Designing a minibinder for a C-type lectin domain

The target is a C-type lectin domain-containing protein from Percomorphaceae.

Target sequence: QCSRCLPGWKEHASRCFFLSSVDKTWENARINCLDHKGDLAVVHNAEDQAFLTNMTFQFKKANPAWIGLQDLVKEGNFFWVNGDKLKLDVRFWRPGEPNNSVATWDTDQAGQDCVSMVPPDVVGPEGWMNNWDDISCTGKRHYICE

Starting binder: QQRAPFDEAYFRRKLRRVKRMFMRQYEVLLRRNSGDPRSRRRIEQFRQNMESSFRYMREEYAEERRRQQ

Predicted structure:
């Protein structure tokens, strides 16, 4: 049984993924994915996280990208776009994220409910895998559909 | 120690905002995916998640209103 992804989509774990060439807000990114009969990418395990992190690099430069994780309904309660609650053992936050303190460095505090992959520039043992950042949903970034 | 007063208008605006966002996404899903069993299951799952979210927000509002008493 051979499954073939559309041109421009990459296969991983019998799923197809697409990294956008344009920036959109989280909502508009999700709508674009839905419009292609998909949704924003969901990370089920470390293998997914590694694959998607590699996918965000173009010409050895990390391209921050929206994924399908948000806490729009209740701050601090993260859910994937497929309805699954974020699991305790499948979390790849950057150090200090998610930032729920009142004293944050992100001046776009309104709607800081959406999650982006922001791969680190420096590779270490725990390195580039821990790259999730919760930021304003109105920021424009690349995005990953599946 | 100083807590913000219960702001009924704020809670209603938040619910309206989230509802509009989810409804917009739901409409796209309906337009692109209706017509086969997999699409119908996906649409129903989205609807259920959306309804659960709205219910939670309304319950949060009701609880906060009671605390104002």
């Amino acid at each position: 049984q051979c499954s073939r992804c559309l041109p421009g989509w990459k296969e991983h774990a019998s799923r197809c993924f697409f990294l956008s060439s344009v920036d959109k807000t989280w909502e508009n990114a999700r709508i674009n994915c839905l419009d292609h009969k998909g949704d924003l990418a969901v990370v089920h395990n470390a293998e997914d996280q590694a694959f998607l992190t590699n996918m965000t690099f173009q010409f050895k430069k990390a391209n921050p990208a929206w994924i399908g994780l948000q806490d729009l309904v209740k701050e601090g309660n993260f859910f994937w776009v497929n309805g699954d609650k974020l699991k305790l053992d499948v979390r790849f936050w950057r150090p200090g994220e998610p930032n729920n303190s009142v004293a944050t460095w992100d001046t776009d505090q309104a709607g800081q409910d959406c999650v982006s992959m922001v791969p680190p520039d420096v590779v270490g043992p725990e390195g580039w895998m821990n790259n999730w950042d919760d930021i304003s949903c109105t920021g424009k970034r690349h995005y990953i559909c599946e | 120690q100083q807590r913000a007063p219960f702001d009924e208008a704020y809670f209603r605006r938040k619910l309206r905002r989230v509802k509009r966002m989810f409804m917009r996404q739901y409409e796209v899903l309906l337009r692109r995916n209706s017509g086969d069993p997999r699409s119908r299951r996906r649409i129903e799952q989205f609807r259920q998640n959306m309804e659960s979210s709205f219910r939670y927000m309304r319950e949060e509002y009701a609880e906060e209103r009671r605390r104002q008493q």

All structures and binding outcomes here are computed from models of the complex, not measured.

Q: Do R32E and M57Y improve predicted binding?

A: No, they make it far worse, and the design has no reliable pose. In the starting binder, Arg32 on helix 1 forms a salt bridge with target Asp35, and Met57 on helix 2 rests against target Val73. Glutamate probably repels Asp35, though the bulkier tyrosine may also contribute.

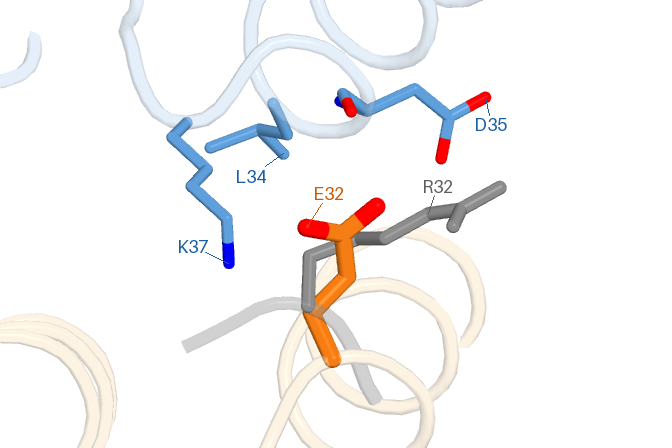
R32E near target Leu34, Asp35 and Lys37, with the old side chain gray, the new one orange and target residues blue. In every panel, a dashed line is a polar contact in that particular model; the discussion ignores those that don't recur across predictions.

Q: Is the R24L, R32Q variant predicted to bind less well than the incumbent, the best design so far?

A: Yes, much less well, with no dependable placement. Binder Arg24, on helix 1, forms a salt bridge with target Glu27, hydrogen-bonds to target Asn28 and lies against target Ile31. Neither replacement is charged, so the design gives up the salt bridges of both arginines.

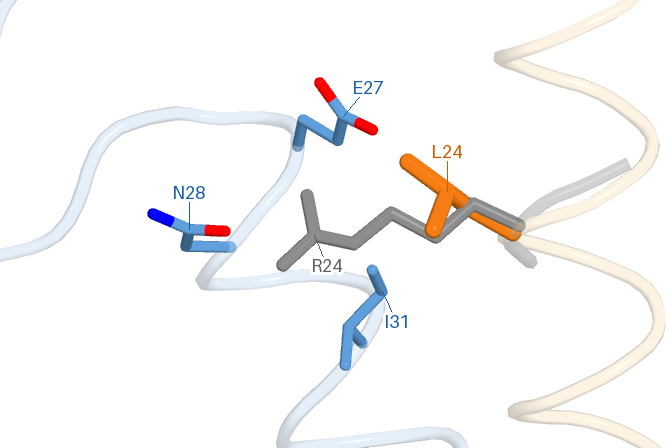
R24L beside target Glu27, Asn28 and Ile31.

Q: Is the K14V, Y56D variant worth synthesizing for tighter binding?

A: No, it is predicted to bind far worse, and its pose is uncertain. Binder Lys14 only grazes target Leu72 and Val73, while Tyr56 on helix 2 covers target Val73 and Lys74. A short, charged aspartate is probably a poor substitute for that ring.

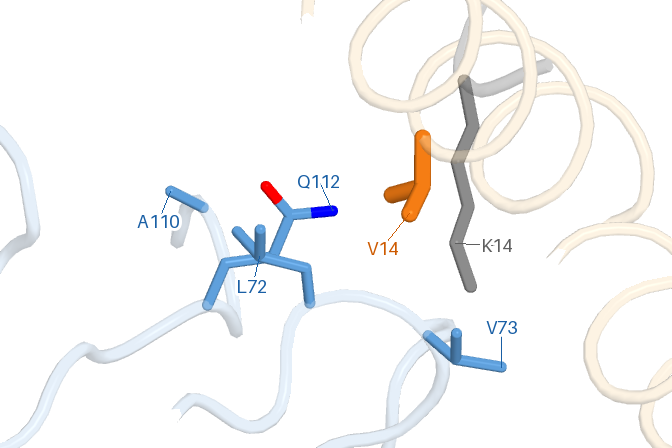
K14V with target Leu72, Val73, Ala110 and Gln112.

Q: Say we engineer F22T and R24W into the binder. Gain, loss or no real change?

A: A large predicted loss, with no settled pose. Threonine offers less nonpolar surface than binder Phe22, which touches target Val73, and tryptophan cannot reproduce the charge pairing with target Glu27.

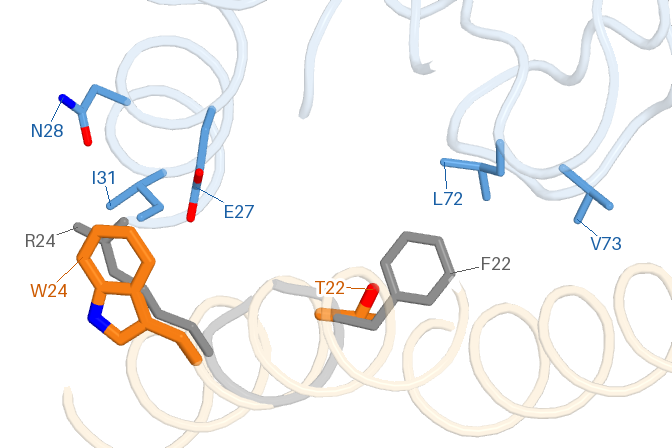
R24W and F22T with target Glu27, Asn28, Ile31, Leu72 and Val73.

Q: Do P37H and S53N improve predicted binding?

A: Yes, and this design becomes the incumbent. Both substitutions lie in helix 2. Binder position 37 makes no lasting contact either way, and Asn53 touches target Val73 as serine did. Binder Arg42 gains a contact with target Lys37. Removing proline may steady the helix, but the contacts do not single out a cause.

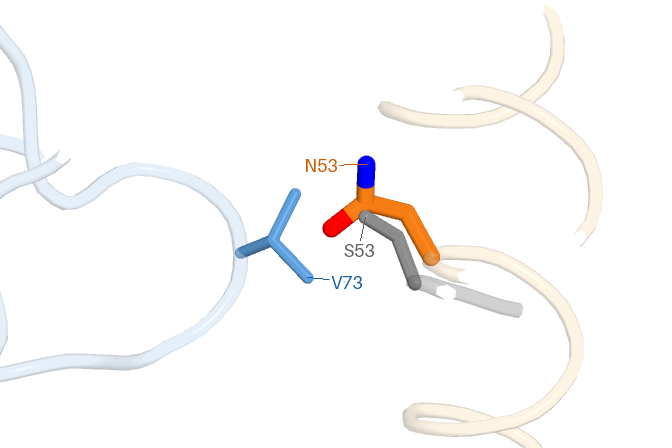
S53N beside target Val73.

Q: Is the Y10R, F46E variant expected to bind less well than the incumbent?

A: Yes, far less well, and it cannot be placed reliably. In the incumbent, Tyr10 on helix 1 leans on target Thr107, and Phe46 on helix 2 just brushes target Arg30. Replacing both rings with charges might disturb the interface or the binder's own packing.

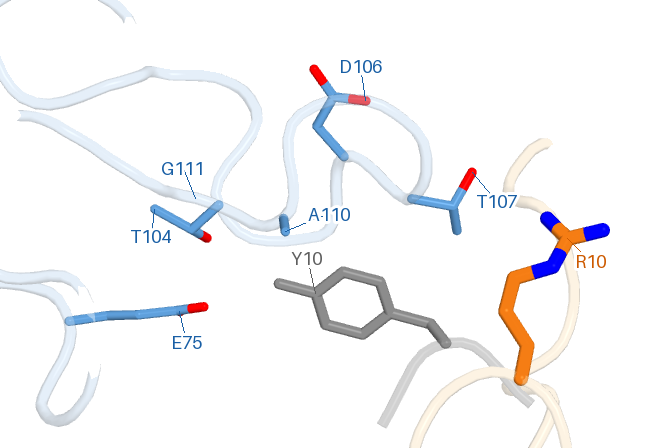
Y10R near target Glu75, Thr107 and Ala110.

Q: Is the A4F, R42Q variant worth making for tighter binding?

A: No, the prediction is weaker binding. In the binder's opening loop, Phe4 loses alanine's faint contact with target Trp105. Binder Gln42 keeps arginine's contact with target Lys37 and its hydrogen bond to the backbone of target Gly38, so the contacts explain little.

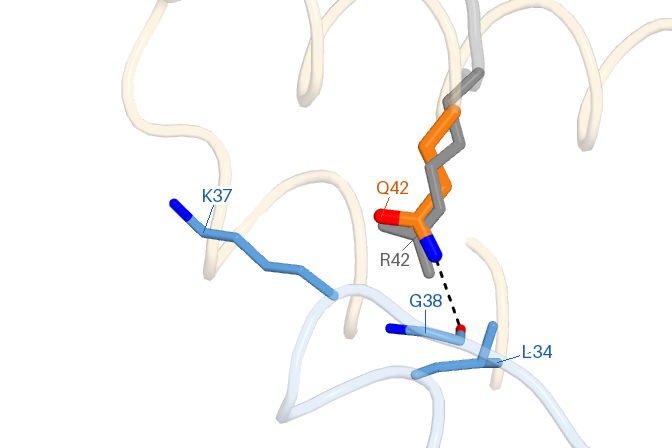
R42Q with target Leu34, Lys37 and Gly38.

Q: Say we introduce A4L and K19R. Gain, loss or no real change?

A: No real change is predicted, so the incumbent stays. Neither new side chain holds a steady target contact, and K19R preserves the charge. Binder Lys14 settles against target Val73 without evident benefit.

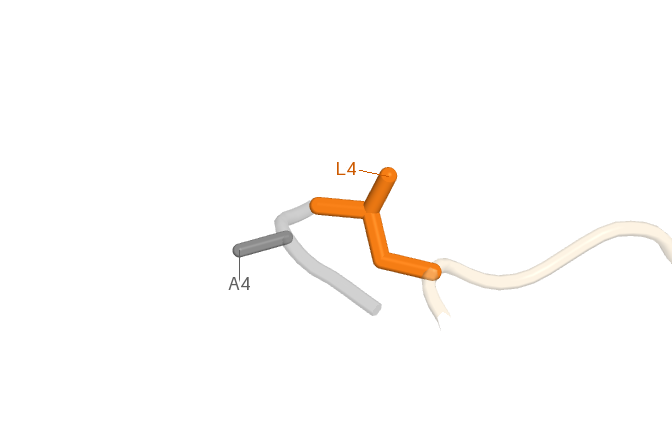
A4L, with no target residue close enough to be drawn.

Q: Do R17H and Y56N improve modelled binding?

A: No, they make it much worse, and the pose shifts. On helix 1, His17 loses arginine's hydrogen bond to target Gln112. Binder Asn56 leaves target Val73 and Lys74 for target Phe79. A new salt bridge from binder Glu60 to target Lys74 does not make up the difference.

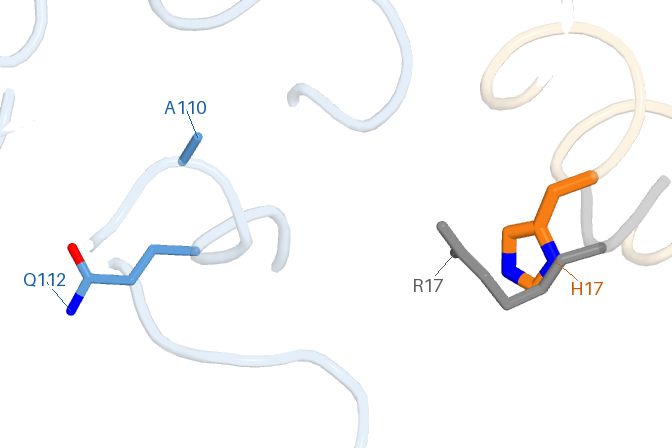
R17H near target Ala110 and Gln112.

Q: Is the Y56Q, M57F variant predicted to bind less well than the incumbent?

A: Yes, by a wide margin. Binder Phe57 still touches target Val73, but Gln56 trades target Val73 and Lys74 for Phe79, as asparagine did. The repetition suggests that smaller polar side chains cannot replace the broad face of tyrosine.

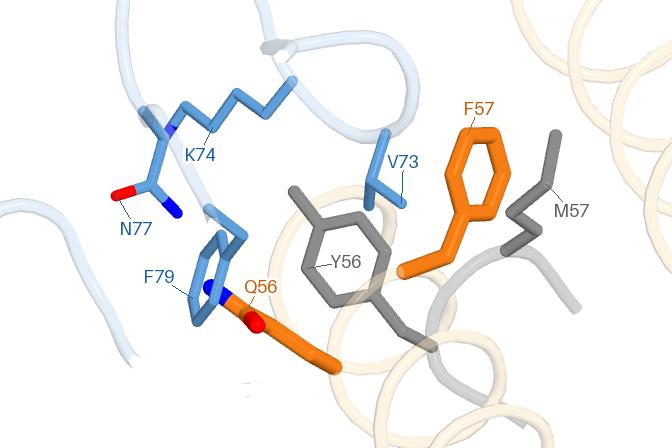
Y56Q and M57F with target Val73, Lys74, Asn77 and Phe79.

Q: Is the R24L, M57I variant worth synthesizing for tighter binding?

A: No, it is expected to bind far worse, and no trustworthy pose emerges. Both replacements could offer nonpolar contact, but binder Leu24 cannot make arginine's polar links to target Glu27 and Asn28. Branched Ile57 may also fit target Val73 less well than flexible methionine.

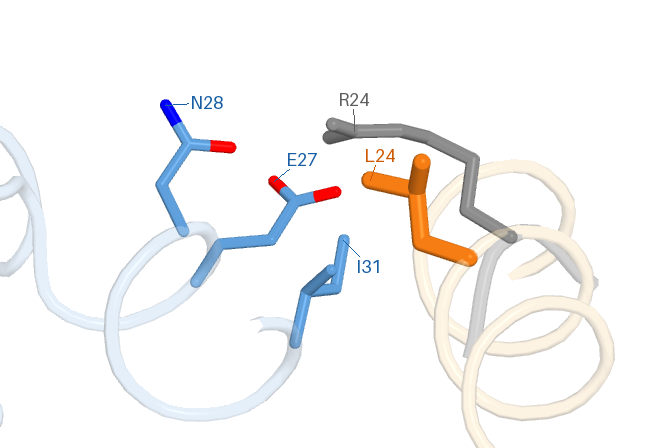
R24L with target Glu27, Asn28 and Ile31.

Q: Say we engineer in E27G and N49R. Gain, loss or no real change?

A: A predicted gain, and both carry forward in the new incumbent. On helix 2, Asn49 only skims target Gly83, whereas the longer Arg49 lies against target Asn82. Binder position 27 has no steady contact before or after. The added reach may help, as may a more positive charge near the target's acidic residues.

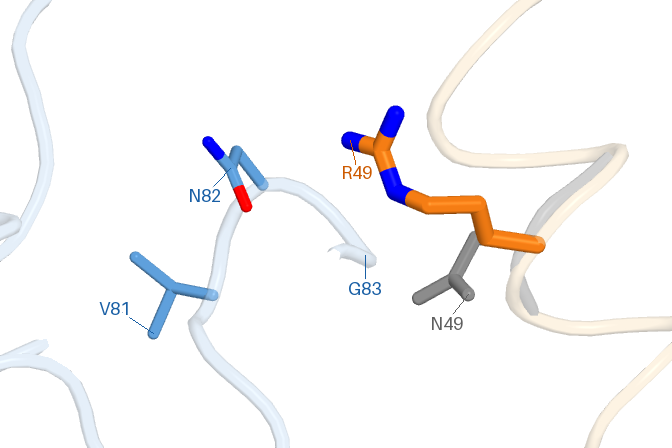
N49R with target Val81, Asn82 and Gly83.

Q: Do R20L and V28H improve computed binding?

A: No, they make it far worse. Binder position 20 stays off the target. On helix 1, Val28 nestles among target Ile31, Leu34 and Asp35, whereas histidine gains a hydrogen bond to Asp35 but loses Leu34. Binder Tyr10, Lys14 and Arg17 each lose a hydrogen bond, suggesting that the larger ring unsettles the helix's fit.

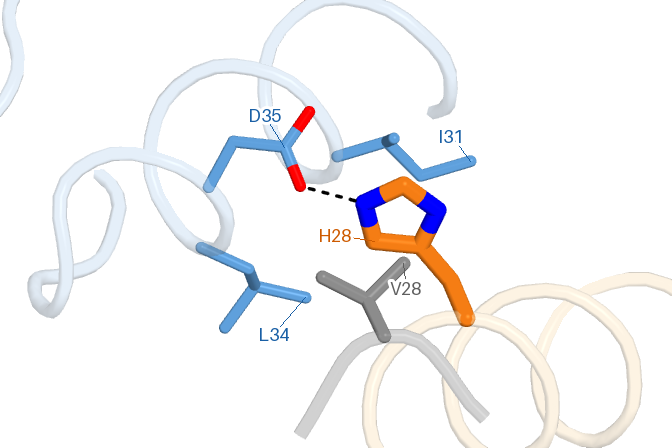
V28H with target Ile31, Leu34 and Asp35.

Q: On this incumbent, is the Y10R, F46E variant predicted to bind less well?

A: Yes, far less well again, with no credible pose. Binder Tyr10 now hydrogen-bonds to target Glu75 and the backbone of target Ala110, while binder Phe46 remains marginal to the interface. Arginine could in principle pair with Glu75, but the repeated pair of substitutions leaves their separate effects unknown.

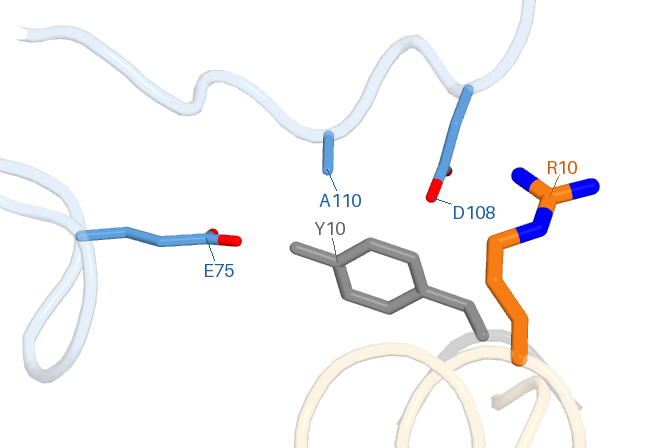
Y10R near target Glu75, Asp108 and Ala110.

Q: Is the R13H, R20E variant worth making for tighter binding?

A: No, it is predicted to bind worse. On helix 1, His13 loses arginine's salt bridge to target Asp108, and Glu20 makes no steady contact. Binder Lys14 also loses its bonds to target Val73 and Glu75, and binder Arg24 its bond to target Asn28. Shedding positive charge probably suits this surface poorly.

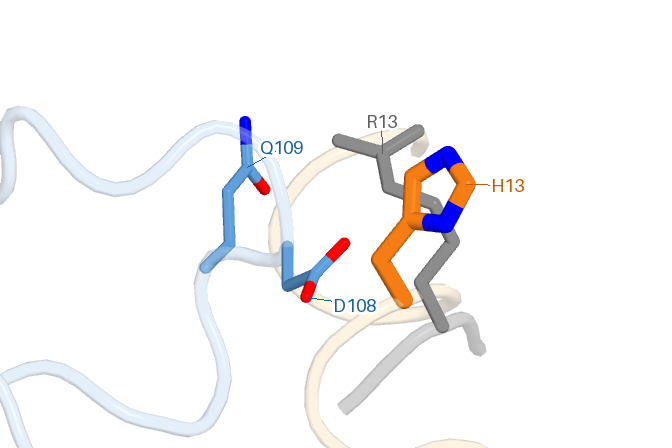
R13H near target Asp108 and Gln109.

Q: Say we introduce L29G and R32L. Gain, loss or no real change?

A: A large predicted loss, with the pose left in doubt. Leucine cannot supply binder Arg32's salt bridge and backbone hydrogen bond to target Asp35. Glycine removes binder Leu29's light touch on target Leu34 and may loosen helix 1.

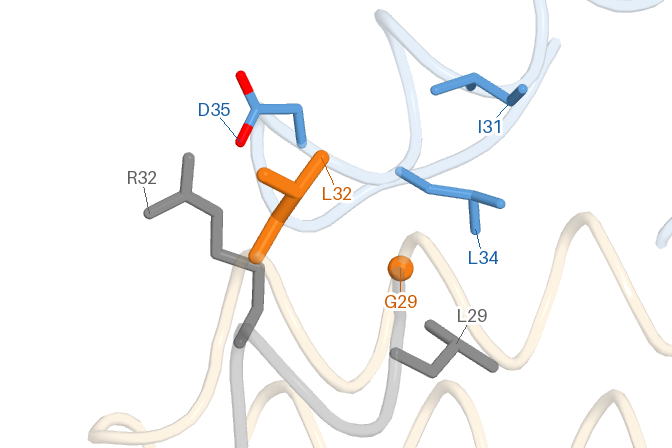
R32L and L29G with target Ile31, Leu34 and Asp35.

Q: Do R24V and V28A improve predicted binding?

A: No, they make it much worse, and the model finds no convincing placement. Both shorten binder side chains that meet target Ile31, and Val24 also forfeits the salt bridge to target Glu27. Too little probably remains to grip this target helix.

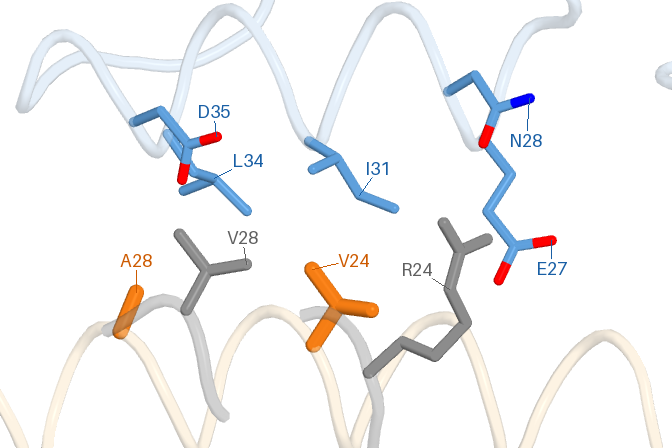
R24V and V28A with target Glu27, Asn28, Ile31, Leu34 and Asp35.

Q: Is the F6R, L29M variant expected to bind less well than the incumbent?

A: No, it is predicted to bind better and takes over. In the binder's opening loop, Phe6 has no steady contact, but Arg6 forms a salt bridge with target Glu75, displacing binder Tyr10 and Lys14 as its partners. Binder Met29 rests more fully on target Leu34 than leucine does. Either substitution could account for the gain.

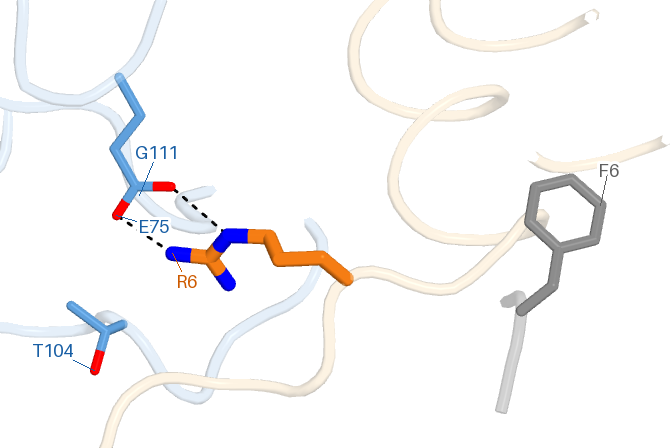
F6R with target Glu75, Thr104 and Gly111.

That design is the best overall. It carries F6R, E27G, L29M, P37H, N49R and S53N, has a confidently modelled interface, and is predicted to bind far better than the start.

Final binder: QQRAPRDEAYFRRKLRRVKRMFMRQYGVMLRRNSGDHRSRRRIEQFRQRMESNFRYMREEYAEERRRQQ

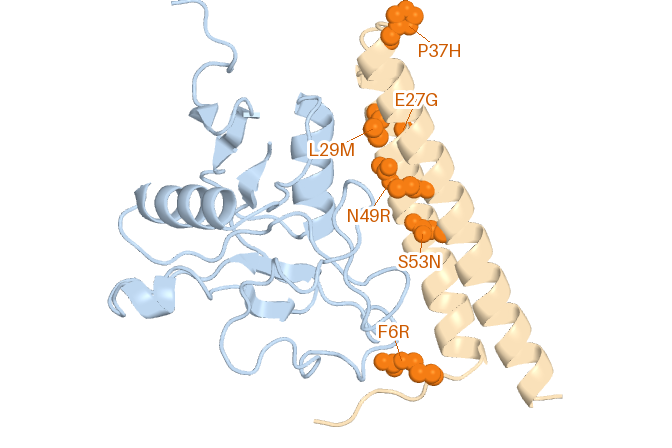
The final complex, with the target pale blue, the binder pale orange and side chains that differ from the start as orange spheres.

What does this target want? Because substitutions come in pairs, each position's role is an inference. The predictions favor arginines at binder positions 24 and 32, paired with target Glu27 and Asp35. Between them, compact Val28 fits target Ile31 and Leu34, supported by Gln25 and Met29. Around target Val73, they favor aromatic Phe22 and Tyr56 with flexible Met57.

At the edges, they favor long, positive binder side chains: Arg6 for target Glu75, Arg17 for target Asp108 and Gln112, Arg42 for target Gly38, and Arg49 for target Asn82. Avoid neutral or acidic replacements at binder positions 24 and 32, small polar residues at 56, resizing Val28, and swapping both Tyr10 and Phe46 for charged residues.